Stepwise mutation of a minibinder against a bacterial CheW-like domain

The starting design is a 90-residue minibinder that rests on its target, a bacterial CheW-like domain-containing protein, mainly through the first two of its three helices. All structures and effects on binding described here come from a predictive model, and none from measurement in a laboratory.

Target sequence: MKMLFNKIYLLLKFDDRYLLLPQSDIELVETTSAFSRYELEEVMTFNLNKDLLIQPNSKKSNYIVLFKVELIALLCEEVENIKCEEIDVQELSSVMKLSKSPVTHLAIYKDQIACVSNSKALVKYLLEL

Starting design: KSFLEKLADNFKENAEEAIEEKKNGEISDKEFEEQRKELKKAFKLFKKLTKGRNSPQVKILKPKIKLLKKIMDELEALSSSSSSSSSSSN

Modelled complex:
């Protein structure tokens, strides 16, 4: 019931930048080679650049991250689990938010600034383009 | 232009719009104070994100934060200026 201290994010890496997603939004994480064996229905896959713009497949998309809410997945170079206690997550105010951006928060991770989103915001972003 | 730079530019546009609307009487004192509080929170976040860091992301963002500081000084002066315009000094 109260599992606030165990909240986990997935940290996805694209191009030297990071995107954080709540682990609870994710159906599965798999290597791209192993994922082809799942024989899942048509999954829409997207690759994002360091600025979260849709780009053609990168040459080093090692992992696929499938969302629970839709048959939509992100390709990324690396994935790891991070407990919320390891990061400092800050909500974006309305005066900072870009109207079409899926980013809801920013986080400080080690010495970098990471974007934080969720599957609902990303699905809306990815499907409206 | 990086995502962080786009956030800073959007902040700048919103802050400049709030300043102009206040000067033109297009926004009430209450609405301006709500905007000022949000802008102040956002500015504090930019400062927190860059404090003590020298990553390439942060280095690109620092000149923009310096510019945002000037804009925030003007905005804060307008909040206190129901009796004077002290922010106009340079």
């Amino acid at each position: 019931m109260k599992m606030l201290f165990n909240k986990i994010y997935l940290l996805l890496k694209f191009d030297d930048r990071y995107l954080l997603l709540p682990q609870s939004d994710i159906e599965l994480v798999e290597t791209t080679s192993a994922f082809s064996r799942y024989e899942l229905e048509e999954v829409m896959t997207f690759n994002l650049n360091k600025d979260l713009l849709i780009q053609p497949n990168s040459k080093k998309s090692n992992y696929i991250v499938l969302f629970k809410v839709e048959l939509i997945a992100l390709l990324c170079e690396e994935v790891e689990n991070i407990k919320c206690e390891e990061i400092d997550v800050q909500e974006l105010s309305s005066v900072m938010k870009l109207s079409k951006s899926p980013v809801t928060h920013l986080a400080i991770y080690k010495d970098q600034i990471a974007c934080v989103s969720n599957s609902k915001a990303l699905v809306k972003y990815l499907l409206e383009l | 232009k990086s995502f962080l730079e786009k956030l800073a530019d959007n902040f700048k546009e919103n802050a400049e719009e709030a300043i102009e609307e206040k000067k033109n009487g297009e926004i009430s004192d209450k609405e301006f104070e709500e905007q000022r509080k949000e802008l102040k929170k956002a500015f504090k976040l930019f400062k927190k994100l860059t404090k003590g860091r020298n990553s390439p992301q942060v280095k690109i963002l620092k000149p923009k934060i310096k510019l945002l500081k000037k804009i925030m000084d003007e905005l804060e002066a307008l909040s206190s200026s129901s009796s004077s315009s002290s922010s106009s000094s340079n």

On helix 1, binder F3, L4 and L7 cover a nonpolar surface formed by target M96, L98, V103, L106, I113 and C115, while binder N10 and N14 hydrogen-bond to the target backbone between V95 and K97. Helix 2 runs past target V95, M96, Q90, I108 and I113, and its K48 forms a salt bridge with target D88. Helix 3 reaches the target through Q57. Each step mutates the running best, which is initially this design, and is compared with it.

Step 1 makes K1F/E38D, and predicted affinity decreases sharply. Binder K1, in the terminal loop, only grazes target D51, whereas F1 lies against target R17. Binder D38 on helix 2 meets target V95 much as E38 does, but binder F3 loses its backbone hydrogen bond to D51. Replacing a positive charge near D51 with an aromatic ring may disturb the start of helix 1, although the two mutations are not tested separately. Both are discarded.

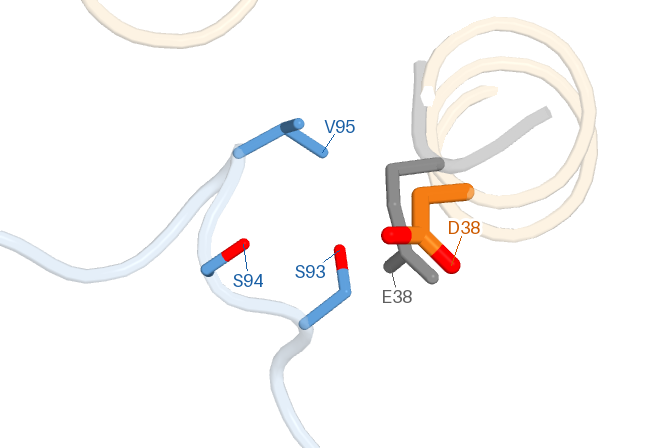
Binder E38D beside target S93, S94 and V95, with the old side chain in gray, the new one in orange and the target's residues in blue. Each close-up shows one of several predicted models, with close polar atoms joined by dashes; some don't hold up in repeat predictions, and the text doesn't count them.

Step 2, L49F, is predicted to be harmless but no improvement. The helix 2 leucine sits against target I108 and I113, and phenylalanine keeps these partners while extending to Q90, L106 and A107. The site appears to have room for a larger nonpolar group without rewarding the extra contact, so L49 stays.

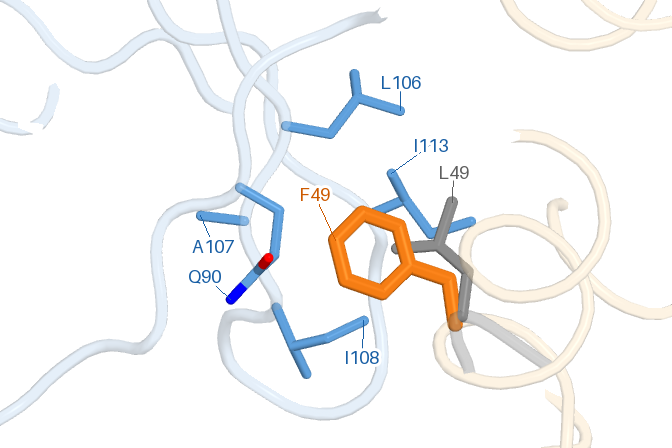
Binder L49F with target Q90, L106, A107, I108 and I113.

Step 3 tries L49R at the same position, and the design is far less likely to bind, by the model. No reliable pose emerges, so the arginine's contacts cannot be described. A plausible cause is the cost of burying a charged group against target I108 and I113, which offer nothing to replace its hydrogen bonds to water. The starting design remains the running best.

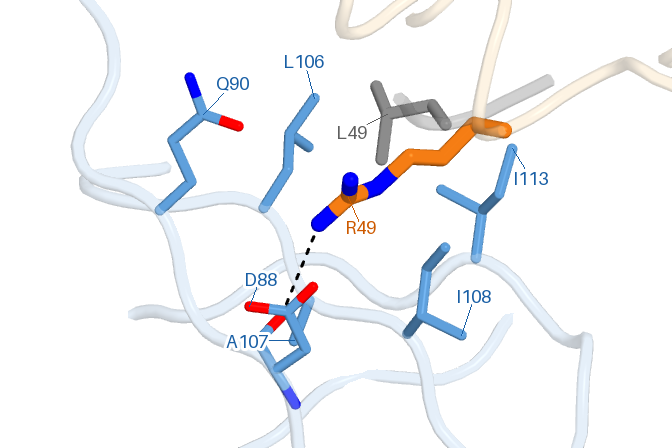
Binder L49R with target D88, Q90, L106, A107, I108 and I113.

In step 4, Q57E is computed to be favorable. Binder Q57 on helix 3 leans on target R17 and hydrogen-bonds to the backbone of target I113. Glutamate, similar in size but negatively charged, trades these interactions for a salt bridge with R17, and binder L49 also gains contact with target L106. The charge pair is the likeliest source of the improvement, and Q57E enters the running best.

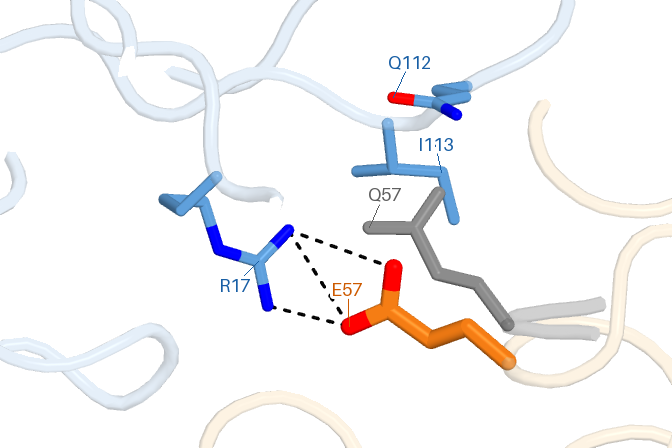
Binder Q57E with target R17, Q112 and I113.

With F3I in step 5, the design ranks far worse. The phenylalanine on helix 1 spans target D51, L98, V103 and C115. Isoleucine preserves the backbone hydrogen bond to D51, but its packing shrinks to V103. Binder L7 picks up target L92 and L106, evidently without making up the loss. With its neighbors as they stand, the shorter, branched side chain seems to leave this hollow underfilled, and F3 is retained.

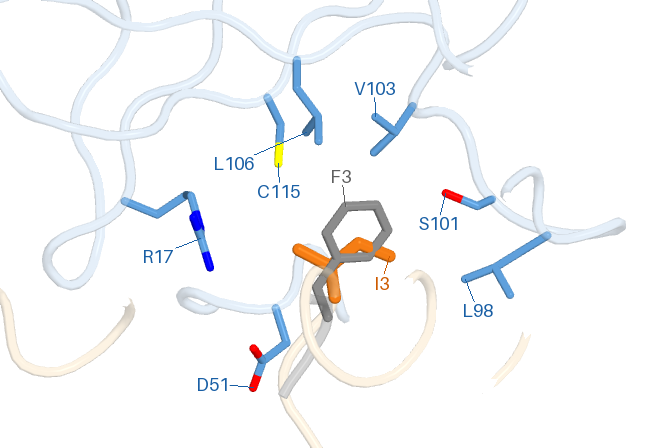
Binder F3I with target R17, D51, L98, S101, V103, L106 and C115.

Step 6 introduces E38A, which leaves predicted affinity essentially unchanged. In the running best, binder E38 only brushes target S93, S94 and V95, and alanine stays in similarly faint contact with S93 and V95. The carboxylate therefore appears dispensable in this pose. That casts some suspicion on K1F in step 1, although aspartate could carry a cost that alanine does not. E38 stays.

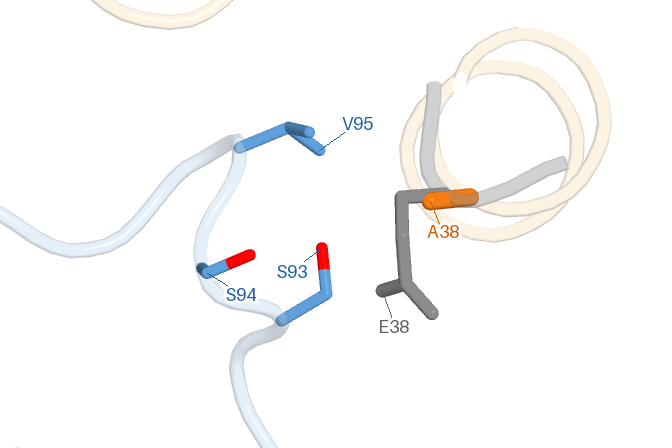
Binder E38A with target S93, S94 and V95.

The S28T/S55T pair of step 7 is computed to be neutral. Both binder positions lie in loops, and each gains a methyl group while keeping its hydroxyl. Position 28 has no lasting contact with the target in either form, and position 55 just skims target D111 before and after. Binder E38 settles against target V95, with no evident benefit. Neither mutation is carried forward from this step.

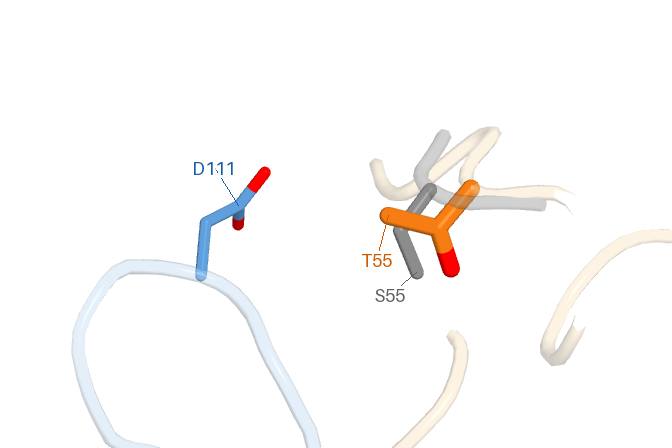
Binder S55T with target D111.

Step 8, S88V, ranks level with the running best. This binder position lies near the end of helix 3, where neither serine nor valine makes steady contact with the target. The added nonpolar surface has no target partner, and the mutation is dropped.

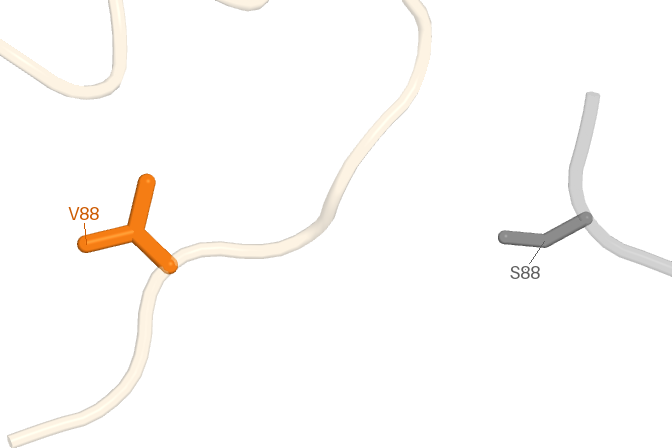
Binder S88V, with the old binder laid onto the new pose and no target residue close enough to be drawn.

For K6Q in step 9, the model predicts no appreciable effect. Lysine and glutamine at this helix 1 position both rest on target L98. The contact probably uses the hydrocarbon stem that the two side chains share, which would explain why removing the charge matters little. K6 is kept.

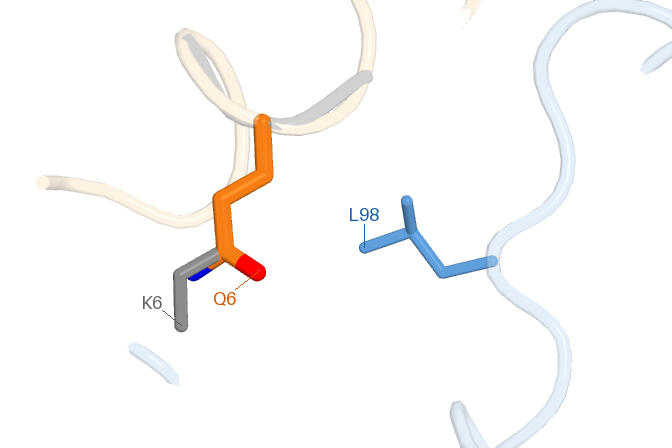
Binder K6Q with target L98.

Step 10 makes K62R, and the design is about as likely to bind as before, by the model. The exchange preserves a positive charge on helix 3, and neither side chain consistently reaches the target. The running best is unchanged.

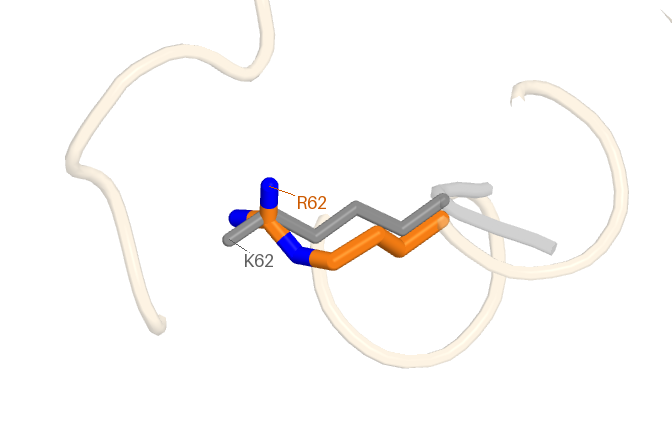
Binder K62R, with no target residue close enough to be drawn.

N10Y, in step 11, is predicted to be neither helpful nor harmful. Binder N10 on helix 1 hydrogen-bonds to the backbone of target M96 and K97 and touches L98. Tyrosine gives up those bonds and instead lies along target V95, M96, K97 and L98, while binder K6 loses its contact with L98. Broader packing seems roughly to offset the lost polar interactions, and N10 remains.

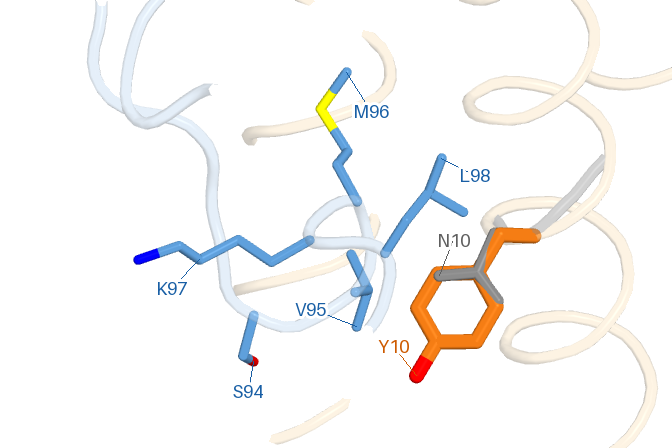
Binder N10Y with target S94, V95, M96, K97 and L98.

Step 12 tests L49G, which is computed to be strongly unfavorable. Binder L49 is seated on target L106, I108 and I113, whereas glycine has only glancing contact with I108, D111, Q112 and I113. Binder L45 shifts from target M96 to L106, binder R53 leaves target I108, and binder E57 comes close to the like-charged target D51. Glycine probably opens a cavity and may also destabilize helix 2. Taken with the phenylalanine and arginine results, this suggests that the position needs nonpolar bulk, and L49 is retained.

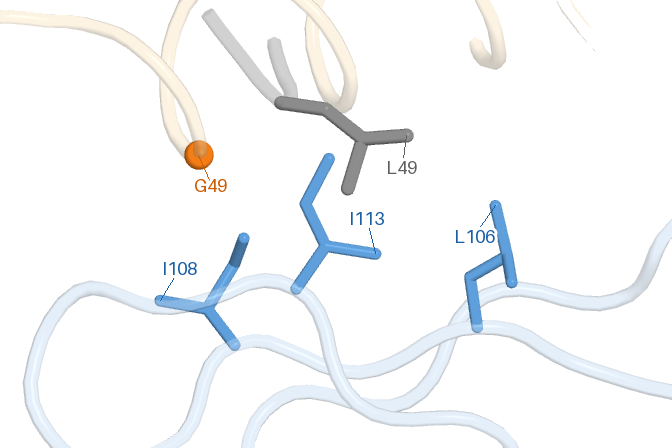
Binder L49G with target L106, I108 and I113.

Step 13 combines L4V/S55T, and predicted affinity increases. Binder L4 on helix 1 presses on target I113, which the shorter valine scarcely reaches, and position 55 keeps its marginal contact with target D111. Binder F3 gains target L106, while binder E57 moves near target D51, normally an unfavorable pairing. These contacts do not clearly explain the gain. The neutral result with S55T in step 7 points toward L4V, perhaps through a better seating of helix 1, but valine is never tested alone. Both mutations join Q57E in the running best.

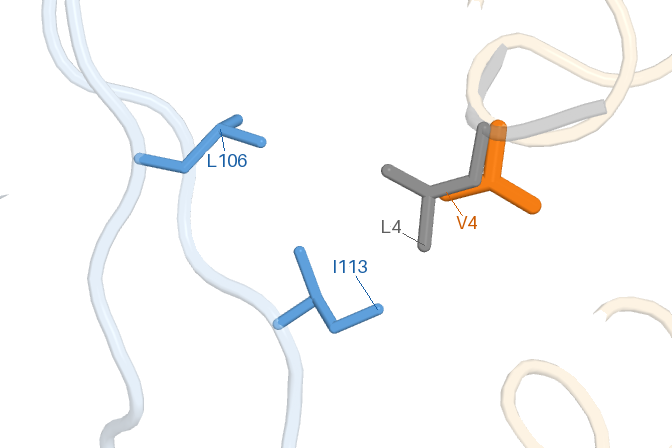
Binder L4V with target L106 and I113.

In step 14, F3I/L7M ranks about the same as the running best. Binder I3 keeps its backbone hydrogen bond to target D51 and its contact with D51 and V103, but lacks the phenylalanine's reach to L98, L106 and C115. One helical turn away, binder L7 packs against target L98, and methionine spreads over L92, M96, L98 and V103. Elsewhere, binder V4 meets target I113, binder F11 and E38 gain backbone hydrogen bonds with target V95 and S93 respectively, and binder N10 loses its bond to target M96.

Since F3I alone is predicted to be very harmful in step 5, the flexible methionine may be compensating for the missing ring. The background now also includes L4V/S55T, however, so that reading is uncertain. The pair is not adopted.

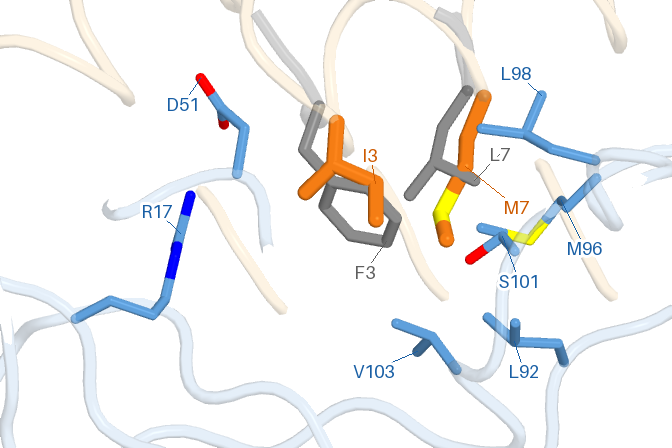
Binder F3I/L7M with target R17, D51, L92, M96, L98, S101 and V103.

Step 15, L45Y, has no clear effect on predicted affinity. The helix 2 leucine contacts target Q90 and M96. Tyrosine keeps both, extends to target L106 and hydrogen-bonds to its backbone. Binder F11 gains contact with target V95, but binder N10 loses a hydrogen bond to the backbone of V95. The gains and the loss may cancel, and L45 stays.

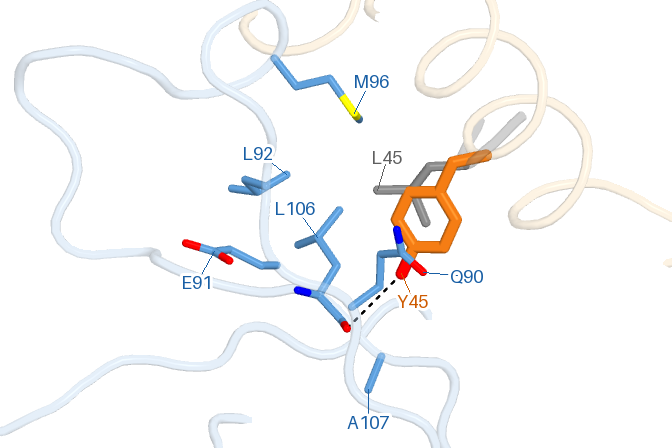
Binder L45Y with target Q90, E91, L92, M96, L106 and A107.

Step 16 makes F11A, which is predicted to be helpful. Despite its size, the phenylalanine on helix 1 hardly reaches target V95. Alanine packs against V95, and the two residues share a backbone-to-backbone hydrogen bond. Binder V4 gains target I113 and binder L7 gains target L92 and L106, while contacts fade between binder F3 and target L106 and between binder L39 and target V95. Removing the ring may let helix 1 settle more closely onto the target. The hydrogen bond is unlikely to be the whole explanation, since it also appears in step 14 with no net gain. F11A is carried forward.

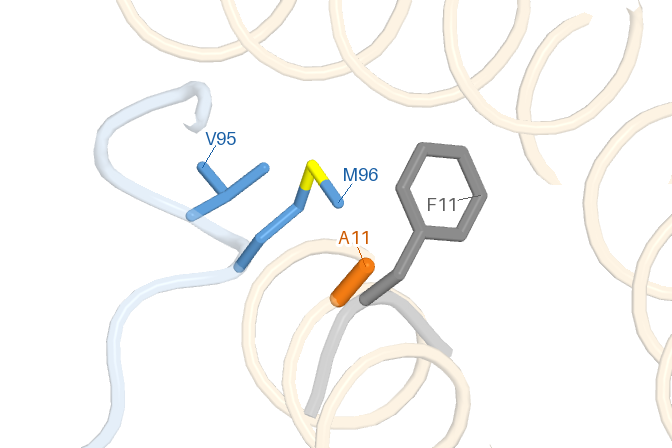
Binder F11A with target V95 and M96.

The best design overall carries L4V/F11A/S55T/Q57E. It ranks far better than the starting design, and its interface is predicted with confidence.

Final design: KSFVEKLADNAKENAEEAIEEKKNGEISDKEFEEQRKELKKAFKLFKKLTKGRNTPEVKILKPKIKLLKKIMDELEALSSSSSSSSSSSN

In this complex, binder N10, A11 and N14 all hydrogen-bond to the backbone of target V95. Binder E38 now hydrogen-bonds to target S93 and S94, so its tolerance of alanine in step 6 may no longer apply. Binder R53 forms a salt bridge with target D111, and binder E57 keeps its bridge to target R17 while remaining close to D51.

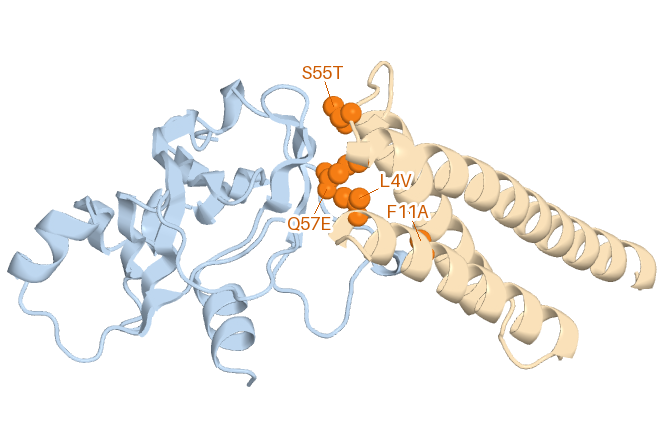
The whole final complex, with the target in pale blue, the binder in pale orange and the side chains that differ from the start as orange spheres.

For this target, the predictions favor a nonpolar core edged by backbone hydrogen bonds and complementary charges. Binder position 49 needs a substantial hydrophobic side chain, leucine or phenylalanine, against target L106, I108 and I113. Positions 3 and 7 together cover the surface around target M96, L98, V103 and C115, with phenylalanine and leucine as the retained pair and isoleucine and methionine as a comparable one. Alanine is preferred to phenylalanine at position 11 beside target V95, valine at 4 is favored in combination with threonine at 55, and glutamate is preferred to glutamine at 57 opposite target R17. Binder N14, A42 and F46 around target V95 and M96, and the K48 and R53 salt bridges, also contribute contacts but are untested by mutation.

The predictions argue against arginine or glycine at binder position 49, against F3I on its own, and against the K1F/E38D pair. Larger aromatic side chains at 10, 45 and 49 are tolerated but bring no computed gain, and neither do the mutations tried away from the interface.